User: A lone tyrosine sits among methionines and leucines at this site on a transcriptional repressor from Eubacteriales. Here are the target and a starting minibinder of 84 residues.

Target: MNDIKDFFAASGCKMTKQRKAILEILMDSRTCLSAEEIFIKAKNINPNICLTTVYRTIELLASYRMLNKIDIGDNKYRYEINSNTHYHHIICMGCKKMFKVQGCPVPDFESSIRAQTKFKIIGHRLEVYGYCPECQGTV

Starting binder: EALRRLSFPSGNRQLMFPLPDDAFLFINAERPSPSSSEYEAEAVLFVGNRLYRRRGTYPDEESVRRAAERFYRHALELVREEAQ

This is the structural model for those sequences.
């Protein structure tokens, strides 16, 4: 019966195979990706893909609030899937890749602040800078 | 299972569920401001090459949680129907 389709409304947009591949690249990545990095990975799967399709797909996904757009002041936007998983970012100062780290690397930090200040803690932001193993040979 | 872990201690929460047949469901829920008791929730469902949406406004976290469970159940049923 059509009651199930009445619950969900069709958007008029299509998730083509190329757009699905871009979404899966973002879902599977351990790093936050620039549009150019997405394009390189997508082209390995679909050689006919163009950069315009990548940008249009990013815009589509962002319109549904599925992406975080990250700007760390280096004139390069990076993207990751918006999820309930708590990630922090570590940036390699050699290769400029932005890696995702799950969880808080400083356990008990919020408990200590809460005990000390009696604040109701609602969140934090942490970015770490360093050199990845591949770049440590040039430091 | 994952739906029980949905909470809004600091505003927006997003969940993504892989579904059978390469479908998946994304749920976004947000509080318009820290002082608001209202929540807005949106489900985006990908089935085949089609994209579906459902939106709602809810008075509290528990209502949003129940809505997310309904979104998930209806999404599974739609995936099953489209697989026919």

How should I read the effects of editing it?

Expert: As informed guesses, since every structure and outcome here is computed and none is measured. Each variant is compared with the reference, the best design so far. Initially that is the starting binder, which has no reliably modelled position on the target.

User: What do the binder edits R5F, A75D and E81N do?

Expert: They give a predicted loss. R5F is in a loop and the others are in the helix. Neither design docks convincingly, so contacts cannot explain the difference.

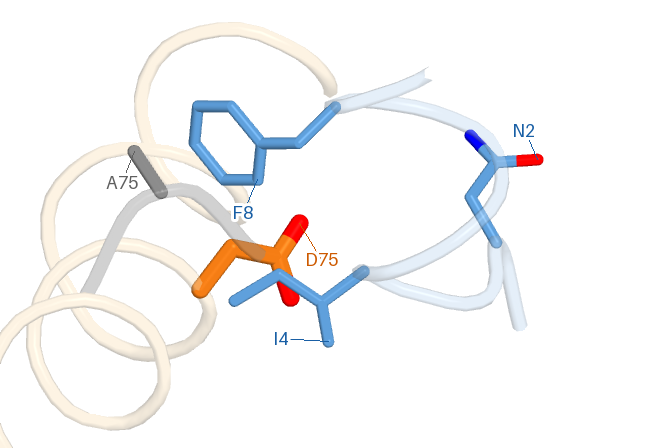
Binder edit A75D near target N2, I4 and F8, with the old side chain gray, the new one orange and target residues blue. In every panel, a dashed line is a polar contact in that particular model; some don't hold up in repeat predictions, and the text doesn't count them.

User: And S10W, F26D and A75Q?

Expert: This set is predicted to be harmful. It enlarges a loop residue, puts a charge on strand 2 and makes a helix position polar, but the pose remains too uncertain to assign blame.

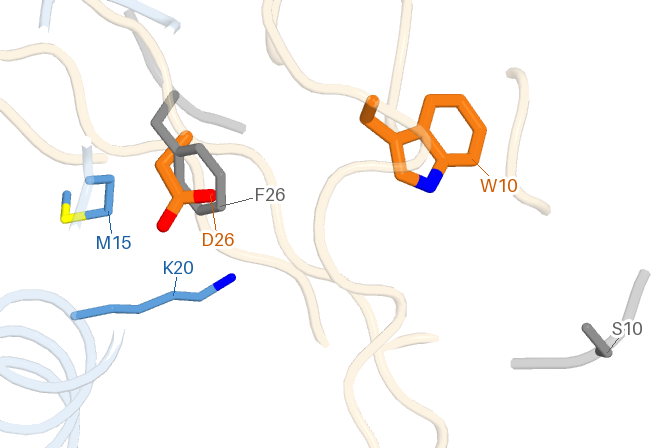
F26D and S10W with target M15 and K20, the old binder laid onto the new pose.

User: What about Q14R, R70K and E82F?

Expert: The prediction is essentially unchanged. With these edits in strand 1 and the helix, the binder still has no dependable placement, and the reference stays.

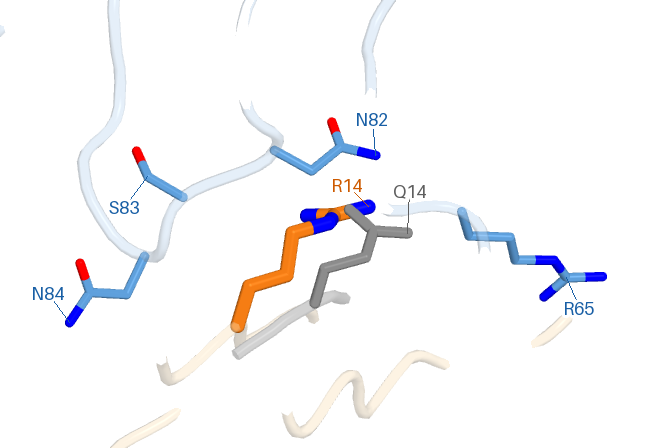
Q14R with target R65, N82, S83 and N84.

User: How do L25N, F46M and E82N fare?

Expert: A loss is predicted. The first two make strands 2 and 3 less hydrophobic or less bulky, and the third removes a helix charge. No trustworthy interface emerges to show which matters.

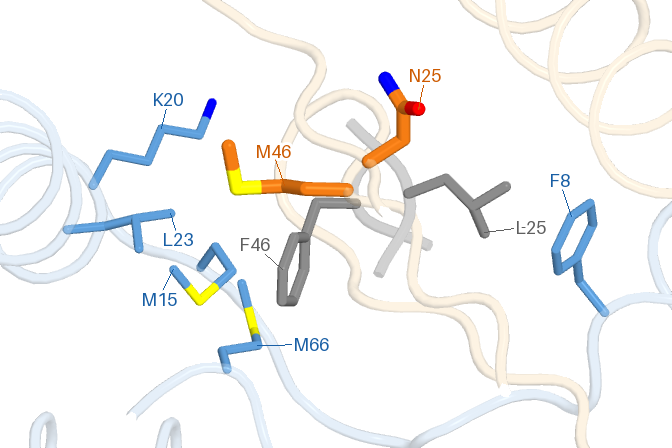
F46M and L25N with target F8, M15, K20, L23 and M66.

User: Suppose we take M16V, A43I and L51P.

Expert: These strand edits are predicted to be harmful. Proline lacks the backbone NH used in strand pairing, which could matter in strand 4, but without a settled pose that is conjecture.

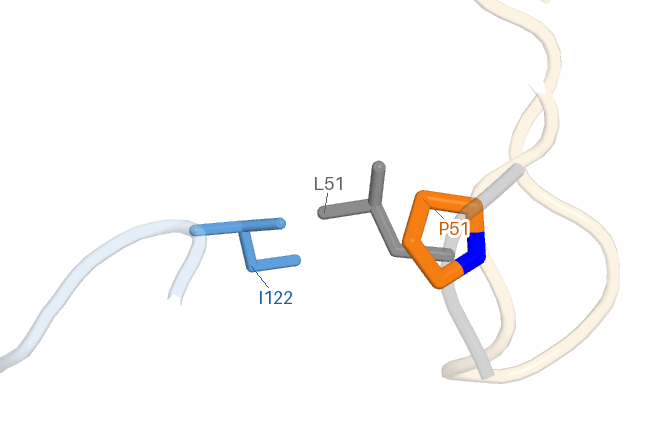
L51P with target I122, the old binder laid onto the new pose.

User: And R5A with L51M?

Expert: The pair is predicted to be harmless, without helping. Trimming the loop arginine and exchanging one strand 4 hydrophobe for another leaves docking unresolved, so the starting binder remains the reference.

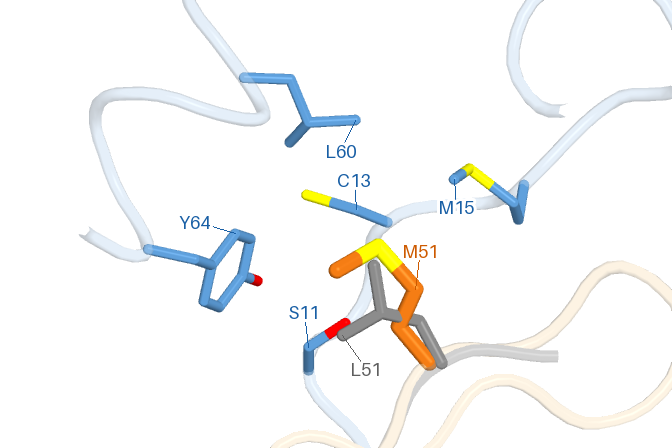
L51M with target S11, C13, M15, L60 and Y64.

User: What happens with R13E and R53E?

Expert: They bring a predicted gain and become part of the reference. A credible pose appears: E13 in binder strand 1 hydrogen-bonds to target N84, while E53 in strand 4 pairs its backbone with target A9 and rests against target Y64. Shedding positive charge may suit a site containing lysines and arginine, though neither edit is tested alone.

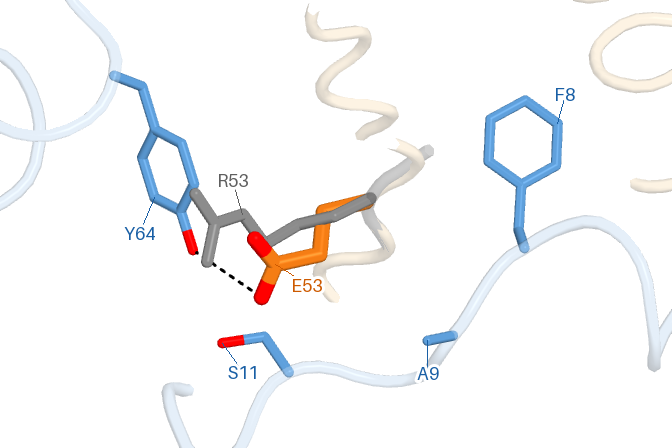
R53E with target F8, A9, S11 and Y64.

User: What about P18R and F71I?

Expert: The predicted gain is large, and both are carried forward. In strand 1, P18 had no lasting contact, whereas R18 lies against target M27 and forms a salt bridge with target D28. In the helix, F71 touched target F7, and I71 reaches F8 too.

Binder M16 and F24 also pick up target M66 and K20, although binder Y52 leaves target A9 and binder D22 nears the like-charged target E24. Charge pairing and a better hydrophobic fit may both contribute.

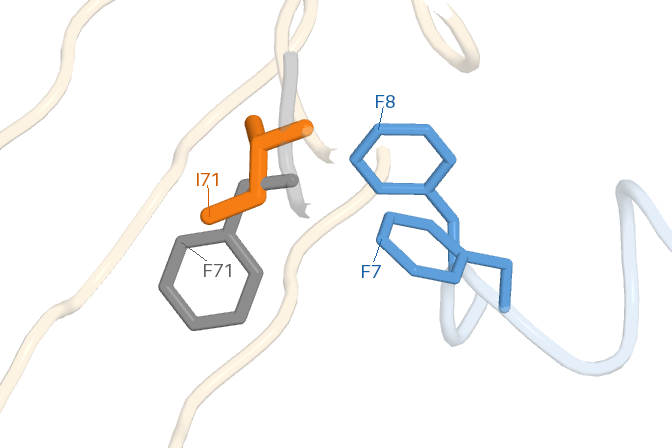
F71I with target F7 and F8.

User: Do E42V and E53V change anything?

Expert: The predicted effect is neutral, so the reference stands. Position 42 in strand 3 loses its faint contact with target Y64. V53 replaces a hydrogen bond to Y64 with packing and keeps the backbone pairing with target A9, suggesting that glutamate is dispensable there.

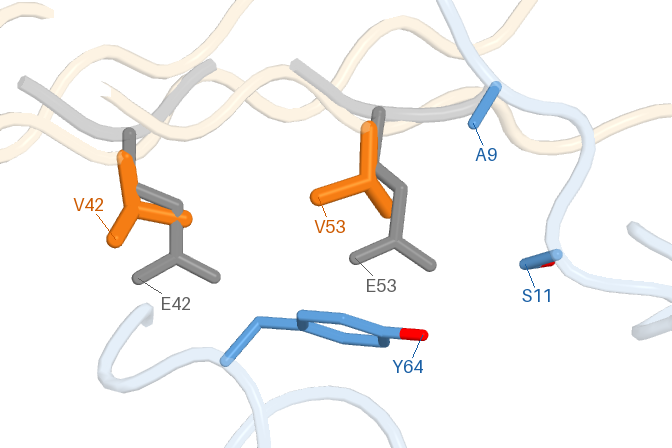
E53V and E42V with target A9, S11 and Y64.

User: How about L15W, E30K and Y52A?

Expert: They produce a large predicted loss. In strand 2, E30K turns a salt bridge with target R65 into a meeting of like charges. In strand 4, Y52A keeps contact with target F8 but gives up A10, and in strand 1, L15W loses a light touch on target N84. Repulsion and reduced packing are plausible causes, but cannot be separated.

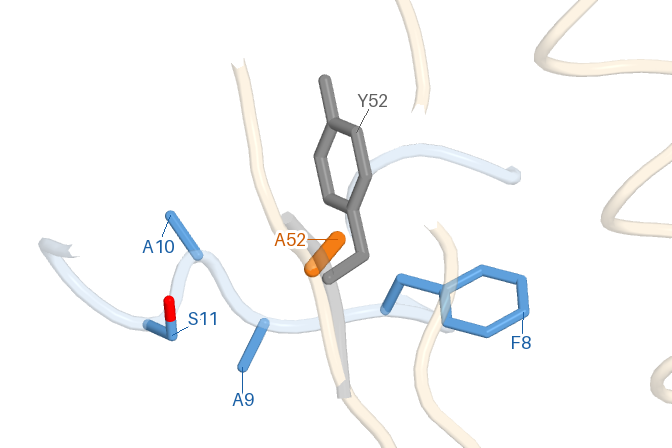
Y52A with target F8, A9, A10 and S11.

User: And L15W with F26L and E77I?

Expert: This is predicted to be very harmful, and the binder no longer docks reliably. Previously, F26 in strand 2 lay against target R65, M66 and N82, and E77 in the helix touched target I4. Leucine may cover that patch less well than a ring. L15W is also suspect, since it appears in the previous variant too.

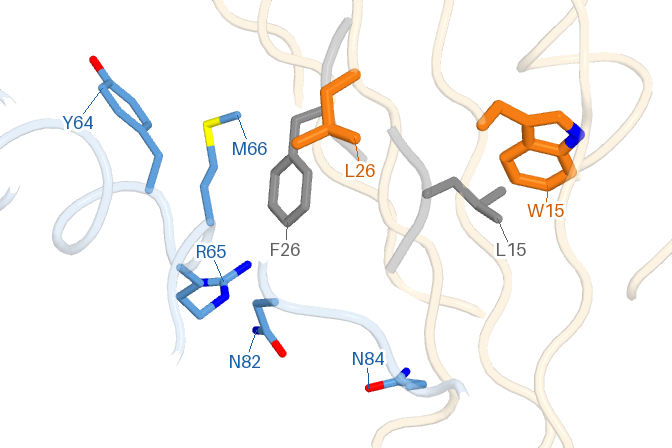
F26L and L15W with target Y64, R65, M66, N82 and N84.

User: What do R4P, M16L and H74V do?

Expert: They are predicted to be harmless but are not kept. Loop position 4 stays clear of the target. L16 in strand 1 retains target M27 and I81 but loses M66, while V74 in the helix retains target F7 and F8 but loses I4. The remaining hydrophobic contact apparently suffices.

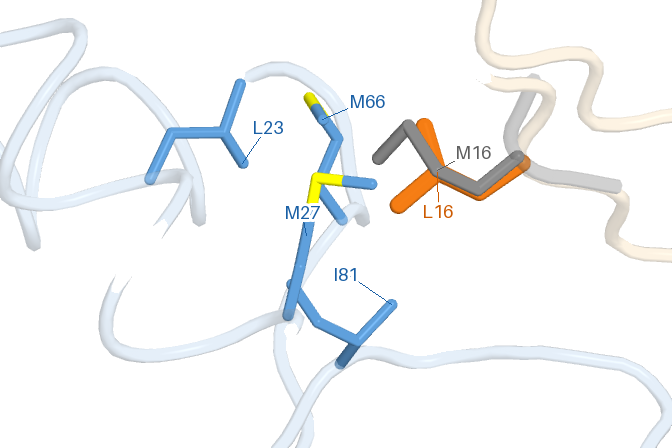
M16L with target L23, M27, M66 and I81.

User: What about F24Y, N49D and E53L?

Expert: No real change is predicted, and the reference holds. Y24 in strand 2 keeps the ring's contacts with target K20, L23, E24 and M27 and adds a hydrogen bond to E24. Loop residue D49 gains a salt bridge with target K14, and L53 trades its hydrogen bond to target Y64 for packing. Lost contacts with target M66 and L60 may offset the additions.

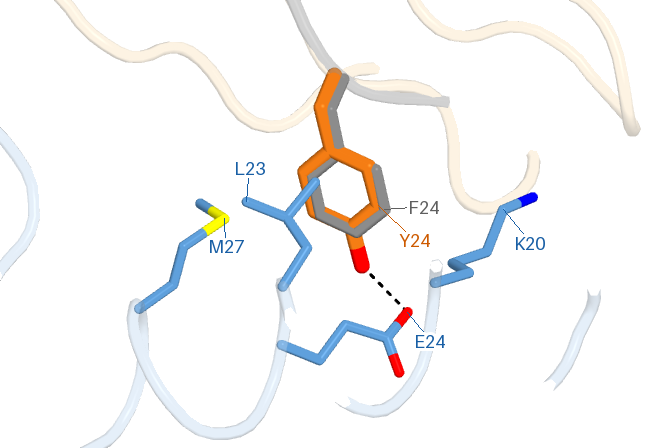
F24Y with target K20, L23, E24 and M27.

User: And Q14D with R18E in strand 1?

Expert: A large loss is predicted, with no dependable pose left. Q14 lay along target N82 and S83 and paired its backbone with N84. E18 would put a negative charge where arginine paired with target D28, a likely penalty, though aspartate's poor fit in strands could also contribute.

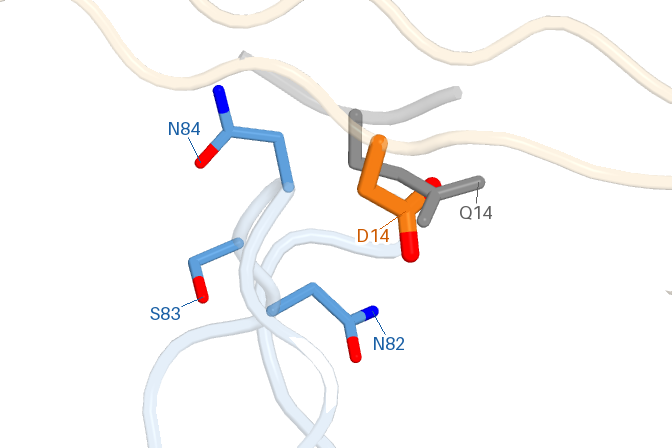
Q14D with target N82, S83 and N84.

User: How do E40S, N49D and L51I fare?

Expert: Together they are predicted to be helpful, giving a new reference. I51 in strand 4 keeps leucine's backbone pairing with target S11 and its contacts with L60 and Y64, and adds C13, K14 and M15. D49 preserves the backbone pairing with target M15, while position 40 in strand 3 stays off the interface. Isoleucine suits strands and its broader contact is a plausible explanation, but it is not isolated.

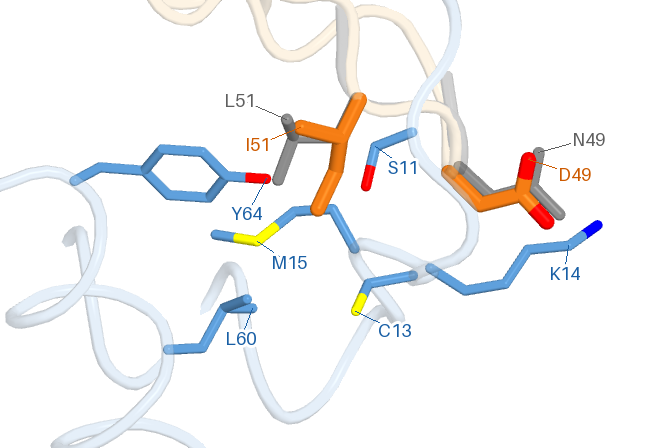
L51I and N49D with target S11, C13, K14, M15, L60 and Y64.

User: What about Q14A, N28L and H74V?

Expert: There is a predicted gain, and all three join the reference. A14 preserves glutamine's contacts with target N82, S83 and N84, so a long side chain seems unnecessary. In strand 2, N28 only grazed target R65, whereas L28 settles against it, perhaps using arginine's hydrocarbon stem. V74 matches histidine's contacts with target I4, F7 and F8. The credit belongs to the set.

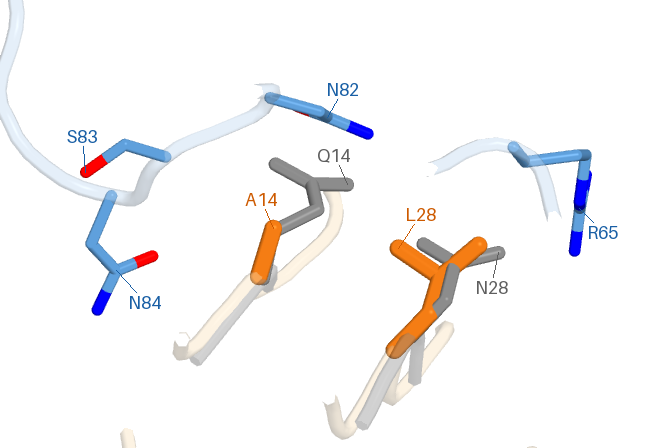
Q14A and N28L with target R65, N82, S83 and N84.

User: And N12R, R50E and R54K?

Expert: The predicted result is level, so they are not adopted. Loop residue R12 only brushes the target. In strand 4, E50 forms a salt bridge with target K14 as binder D49 loses its own, which looks like an exchange of partners. K54 stays against target F7 and F8 but lacks arginine's hydrogen bond to the F7 backbone.

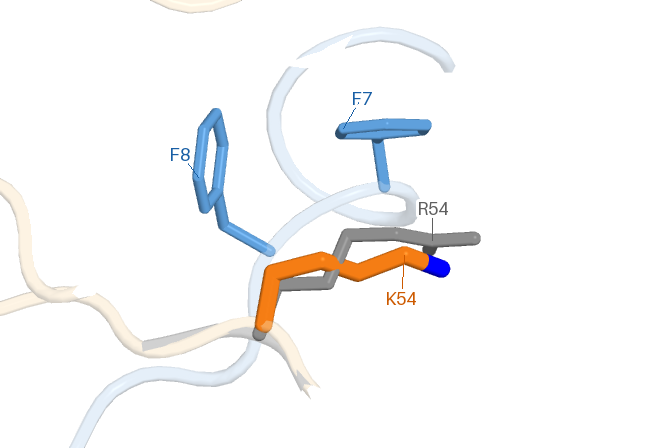
R54K with target F7 and F8.

User: What do R31K, R54K and I71M do?

Expert: They are predicted to be harmless, with no improvement. Loop position 31 makes no lasting contact either way. K54 again gives up the hydrogen bond to target F7, and M71 touches F7 but no longer F8. Other binder residues around these rings may compensate.

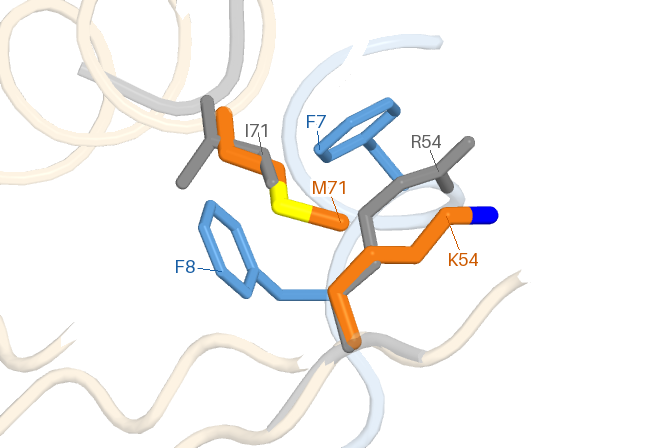
R54K and I71M with target F7 and F8.

User: Which design is best overall, and what does this target want?

Expert: The best carries R13E, Q14A, P18R, N28L, E40S, N49D, L51I, R53E, F71I and H74V. It has a confidently modelled interface and a large predicted gain over the start.

Final binder: EALRRLSFPSGNEALMFRLPDDAFLFILAERPSPSSSEYSAEAVLFVGDRIYERRGTYPDEESVRRAAERIYRVALELVREEAQ

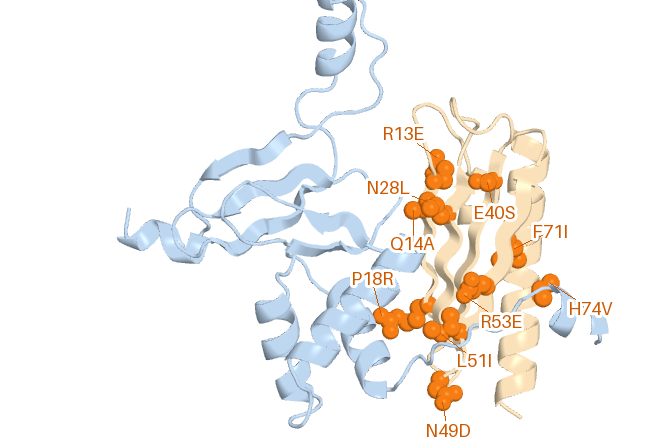
The final complex, target pale blue and binder pale orange, with side chains that differ from the start as orange spheres.

The predictions favor backbone pairing on both sides of the binder's sheet: position 14 with target N84, and positions 49, 51 and 53 with target M15, S11 and A9. Alanine suffices at 14, and 53 accepts glutamate, valine or leucine.

Between them, they favor hydrophobic side chains: binder M16, F24, F26 and F46 over the target's L23, M27 and M66 patch, I51 beside target L60 and Y64, and L28 against target R65. Binder Y52, R54, I71 and V74 surround target F7 and F8, with some tolerance for substitution.

At the rim, they favor opposite charges, with binder R18 facing target D28, binder E30 facing target R65, and an acid near target K14. They argue against reversing the charge at 18 or 30, tryptophan at 15, aspartate at 14, and shrinking the rings at 26 or 52, although each of those warnings comes from edits made in combination.